Substitutions in a minibinder against sarcosine oxidase subunit gamma

The target was sarcosine oxidase subunit gamma from Rhodobacterales.

Target sequence: MMLDTISPLGGDFGSTNALASIPWVTASERRDLGAVLITCAAPSPERIKSIGLAIGCSLPRSHGLVVECDGKRAIWLTPRSWLVLCETDDEARLLRSIASNFPDRSAHASRYSDALCWLSLEGAKAEELLNQGCFLSFSQGGLPVGNSKRTPVAGISAVILREAETVWTIGVERSRASYFVEWLEGLTLSGGE

Starting binder sequence: MSEKERKRRLFEEYFELYKREFGVSEEEEREDFEDEAESFHYYISDLPFSLEEVKELMKEVLR

All structures and binding effects described here were predicted by computation, and none was measured.

1. The binder substitution Y43→F was superior to the starting design by the score. In helix 2, Y43 had rested against target R150, T151 and P152 and hydrogen-bonded to S157. Phenylalanine, lacking the hydroxyl, traded that bond for simple contact but kept the packing and a backbone hydrogen bond to target T151. The binder also shifted, bringing its F22 against target Y112 and L116, so the benefit may have arisen elsewhere. This variant became the incumbent.

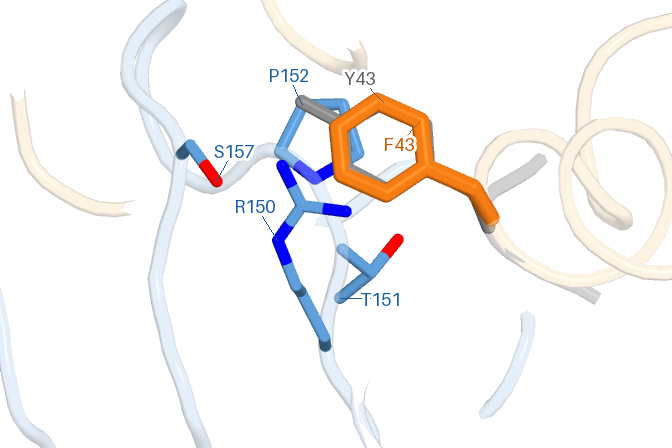
Y43→F, with the old side chain in gray, the new one in orange, and target R150, T151, P152 and S157 in blue. Each close-up shows one of several predicted models, with close polar atoms joined by dashes; the description keeps to bonds found in a majority of the models.

2. Together, L17→M, F43→Y and D46→G were predicted to boost binding greatly. In helix 1, flexible methionine settled onto target P152 and S157, which leucine had only grazed. The restored tyrosine regained its hydrogen bond to target S157, while glycine in the loop gave up aspartate's bonds to the backbone of target L136 and S137. No single substitution could be credited, and all three were carried forward.

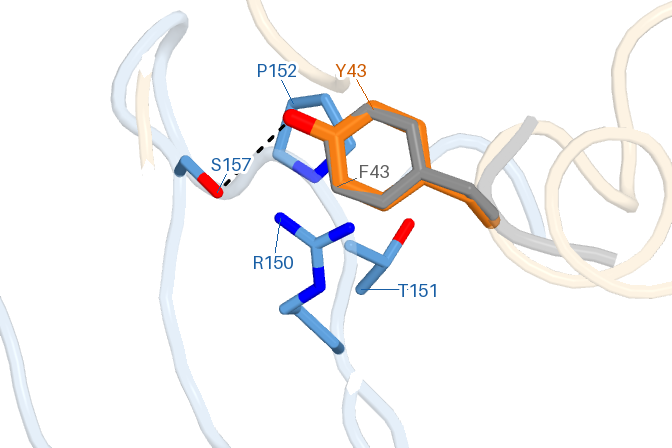
F43→Y beside target R150, T151, P152 and S157.

3. Combining E36→K with S45→D gave a design far inferior by the score. Binder E36 had touched target P79, and binder S45 had hydrogen-bonded to target K149. The variant could not be placed reliably, so its contacts were unknown, although a lysine near target R80 might have been repelled. The incumbent stayed.

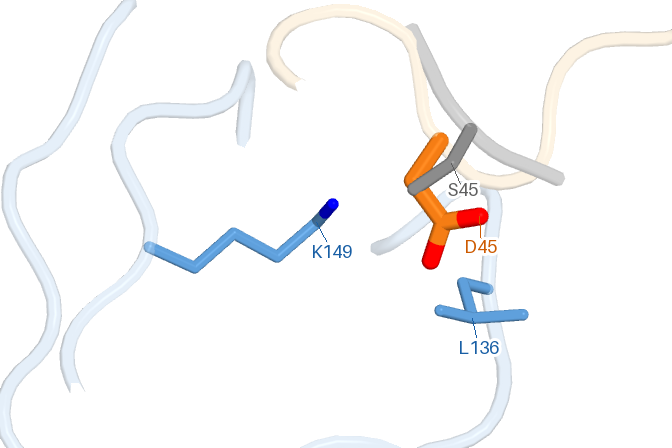
S45→D overlaid on the earlier pose, with target L136 and K149.

4. The pair E21→W and E28→D diminished predicted binding and was dropped. Binder E21 had formed a salt bridge with target R150 and a hydrogen bond with S157; tryptophan replaced these with packing against target P152 and S157. Binder D28 gained a salt bridge to target R80. The lost polar bonds may have outweighed that gain, but the two effects were not separated.

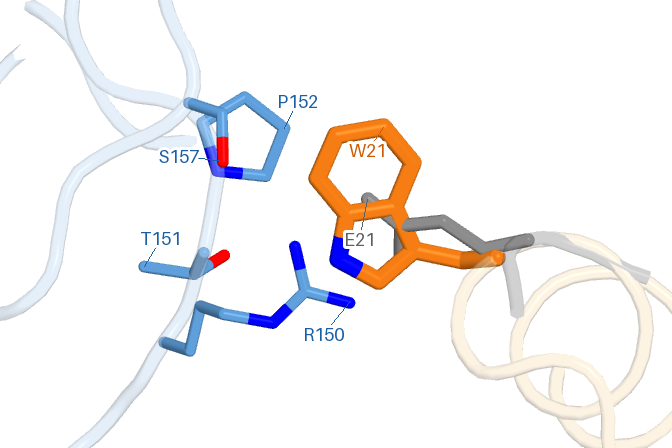
E21→W with target R150, T151, P152 and S157, the old binder overlaid on the new pose.

5. With R9→E and M17→E, the design was inferior to the incumbent by the score. Binder position 9 had no lasting contact in either form. At position 17, glutamate left target P152 and S157 for a salt bridge with R176, plausibly a poor exchange for nonpolar packing. Binder R20 gained a salt bridge to target E173, but it and binder R30 also lay near like charges, target R176 and R80 respectively.

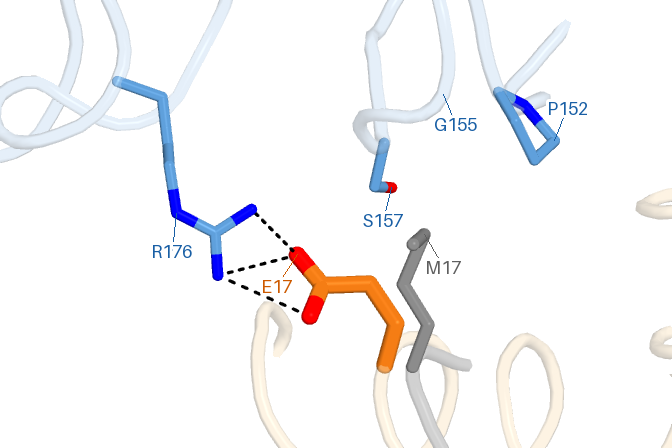
M17→E among target P152, G155, S157 and R176.

6. On its own, Y18→F was predicted to diminish binding. This helix 1 tyrosine had lain against target T78 and R150. Phenylalanine kept R150, adding a backbone hydrogen bond, but lost T78. The salt bridge from binder D32 to target R80 also disappeared, as did the contact of binder S39 with target P79, suggesting that the hydroxyl helped seat both helices. Tyrosine was retained.

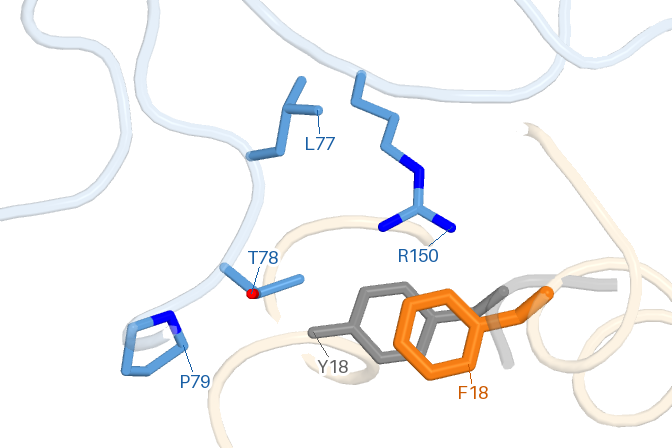
Y18→F near target L77, T78, P79 and R150.

7. The charge reversal E21→R was far inferior by the score. No dependable bound structure emerged to show where the arginine went. Because glutamate had paired with target R150 and hydrogen-bonded to S157, a likely explanation was that attraction to R150 had turned into repulsion.

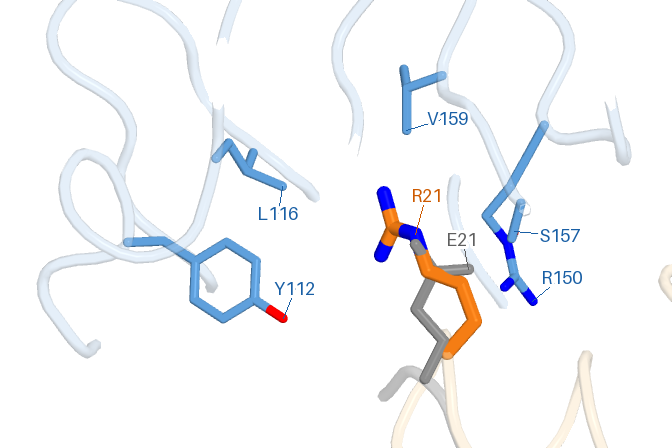
E21→R overlaid on the earlier pose, with target Y112, L116, R150, S157 and V159.

8. This step joined D32→V to I44→G, and predicted binding diminished. Binder D32 had made a salt bridge with target R80, and binder I44 had leaned on target F135. Neither replacement held a steady contact, and new backbone hydrogen bonds from binder F22 and G23 to target R80 apparently did not compensate. Glycine may also have loosened helix 2. Neither substitution was kept.

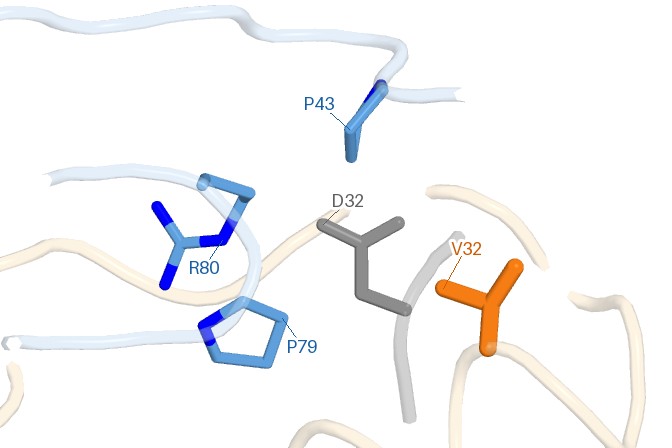
D32→V with target P43, P79 and R80.

9. A variant carrying S39→M and G46→Y proved far inferior by the score. Binder S39 had sat against target P79, while binder G46 had just brushed target F135 and L136. Two much larger side chains could have crowded the interface, but the modelled complex was too uncertain to show this or to implicate either one.

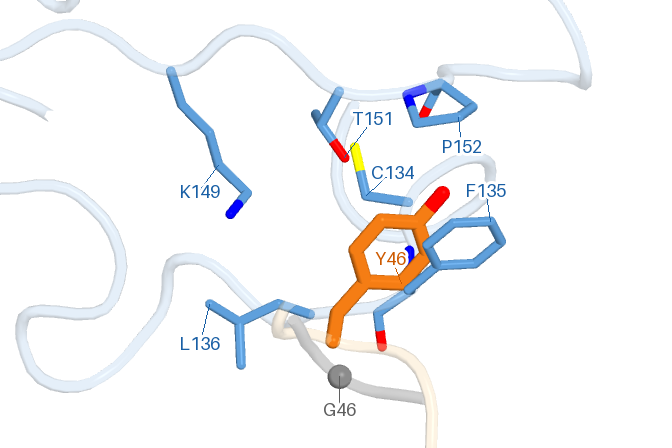
G46→Y overlaid on the earlier pose, with target residues including F135, L136 and K149.

10. The substitutions Y14→D, E28→D and E31→Q were predicted to diminish binding sharply. In the incumbent, Y14 had covered target F135 and P152, E28 had touched target R80, and E31 had no regular partner. The variant gave no trustworthy arrangement. Putting a short, charged side chain on a nonpolar patch was a plausible cause, though it was never tested alone.

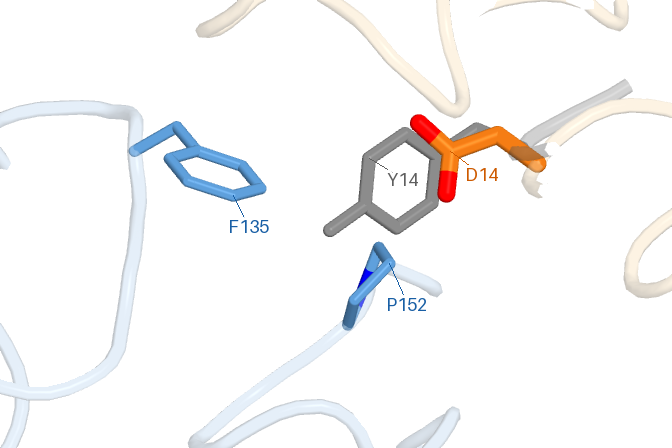
Y14→D beside target F135 and P152.

11. The loop substitution L47→F left the design far inferior by the score. Both side chains met target F135, so the local contact did not explain the result. Helix 1, however, lost packing between binder Y14 and target P152, binder M17 and target S157, and binder Y18 and target R150. The larger ring may have disturbed that helix's fit.

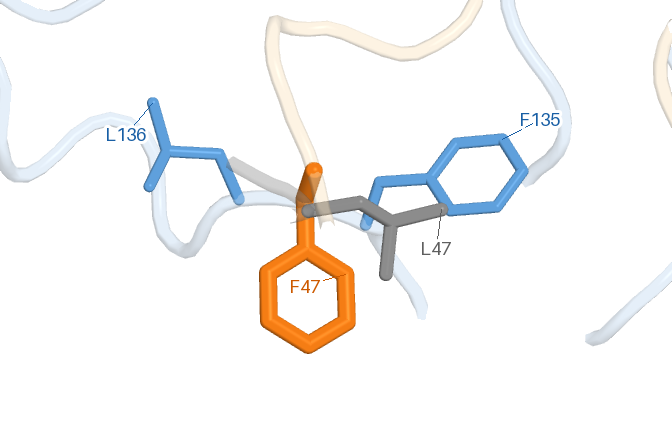
L47→F next to target F135 and L136.

12. Adding a hydroxyl through F22→Y greatly diminished predicted binding. Binder F22 had nestled among target L37, L77, Y112 and R150. Tyrosine kept only R150, to which it also hydrogen-bonded, and binder M17, Y18 and Y43 each lost an interaction. This largely nonpolar pocket seemed to accommodate a polar tip poorly.

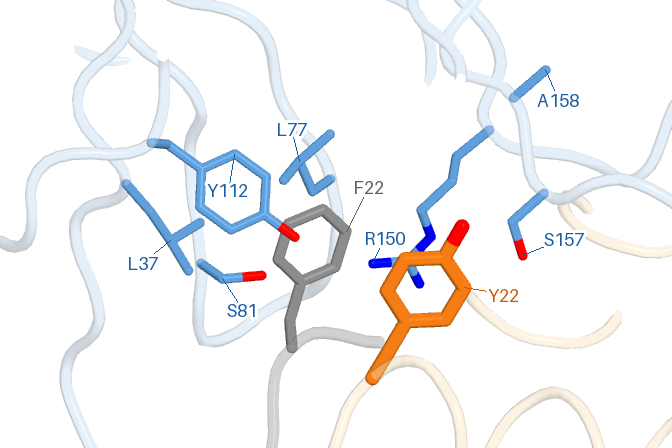
F22→Y amid target residues including L37, L77, Y112 and R150.

13. Made together, E36→D and L47→E were far inferior to the incumbent by the score. Aspartate exchanged contact with target P79 for a salt bridge to R80, while glutamate at binder position 47 scarcely reached target F135, where leucine had packed. The binder shifted, and its Y18 stopped packing against target R150. Losing the nonpolar loop contact may have cost more than the salt bridge supplied.

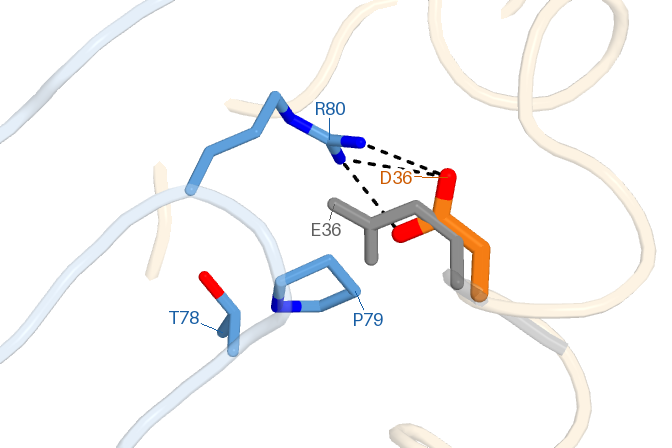
E36→D alongside target T78, P79 and R80.

14. The substitution F22→M left predicted binding about unchanged. Methionine touched target T78 and R150, giving up the ring's contacts with L37, L77 and Y112, and binder Y18 again lost its packing against target R150. Set beside step 12, this suggested that nonpolar character mattered more here than an aromatic ring or any particular contact. The incumbent kept F22.

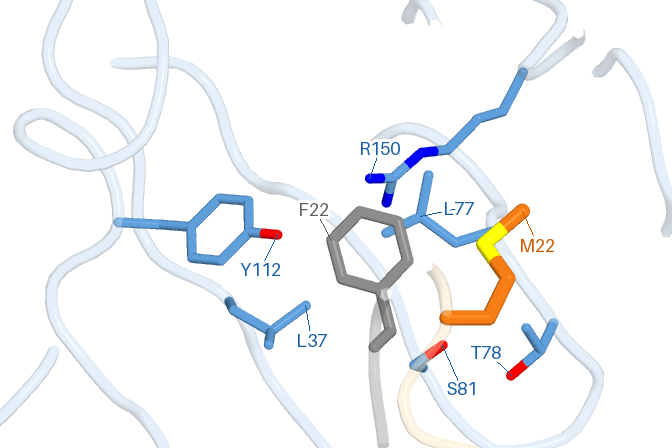
F22→M with target L37, L77, T78, S81, Y112 and R150.

15. Pairing E21→Q with E36→I was predicted to boost binding greatly. Glutamine replaced the salt bridge to target R150 with a hydrogen bond, and both bonded to and packed against target S157. Isoleucine only skimmed target P79, which binder D32 now touched in place of binder S39; binder Y42 lost its contacts with target G64 and S148. These exchanges did not clearly explain so large a gain, though shedding two charges may have lowered the cost of displacing water. Both substitutions entered the incumbent, their contributions unresolved.

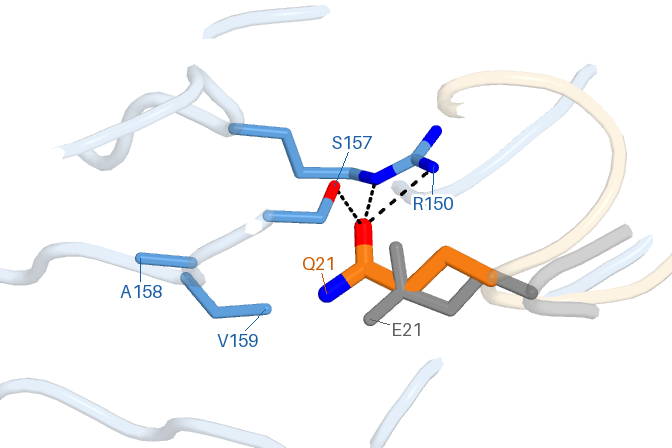
E21→Q near target R150, S157, A158 and V159.

16. In helix 2, E38→V was far inferior by the score and was discarded. Glutamate had made only glancing contact with target H63, as valine did with S62. Farther away, binder Y42 recovered its lost contacts, but binder Q21 lost its hydrogen bond to target R150 and binder I44 left target F135. Valine tends to suit helices poorly, so the effect may have been indirect.

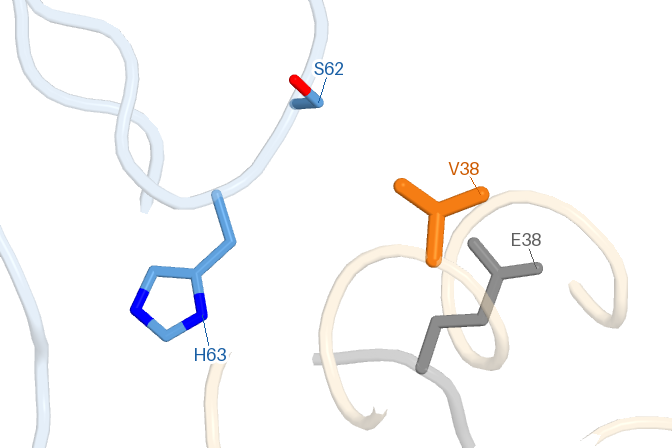
E38→V beside target S62 and H63.

The best design came from step 15 and was far superior to the start by the score, with a confidently predicted interface. It carried L17→M, E21→Q, E36→I and D46→G, position 43 having returned to tyrosine.

Final binder sequence: MSEKERKRRLFEEYFEMYKRQFGVSEEEEREDFEDIAESFHYYISGLPFSLEEVKELMKEVLR

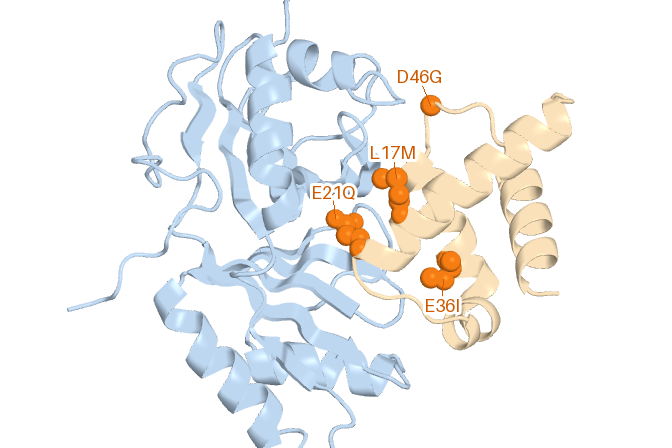
The whole final complex, with the target in pale blue, the binder in pale orange, and side chains that differ from the start as orange spheres.

The predictions favored a binder that covered the target strands bearing K149 to P152 and I156 to V159 with aromatic and nonpolar side chains, supported by hydrogen bonds. Binder Y14, M17 and Y43 gathered around target P152, and position 43 accepted phenylalanine as well. Beside target R150, binder position 18 favored tyrosine over phenylalanine, position 22 took phenylalanine or methionine, and position 21 suited a hydrogen-bonding side chain, glutamine in the best design.

Around that center, the favored design presented acidic E28, E31 and D32 to target R80, and nonpolar I44 and L47 to target F135. Its small S39 fitted against target H63 and W76, while its Y42 and S45 engaged target K149.

Single substitutions argued against arginine at binder position 21, tyrosine at 22, valine at 38 and phenylalanine at 18 or 47. Less directly, combined substitutions argued against acidic residues at 14, 17, 45 or 47, bulk at 39 and 46, and removing the contacts of 32 and 44. Overall, the predictions favored preserving the nonpolar fit, and a new salt bridge was no assurance of a better design.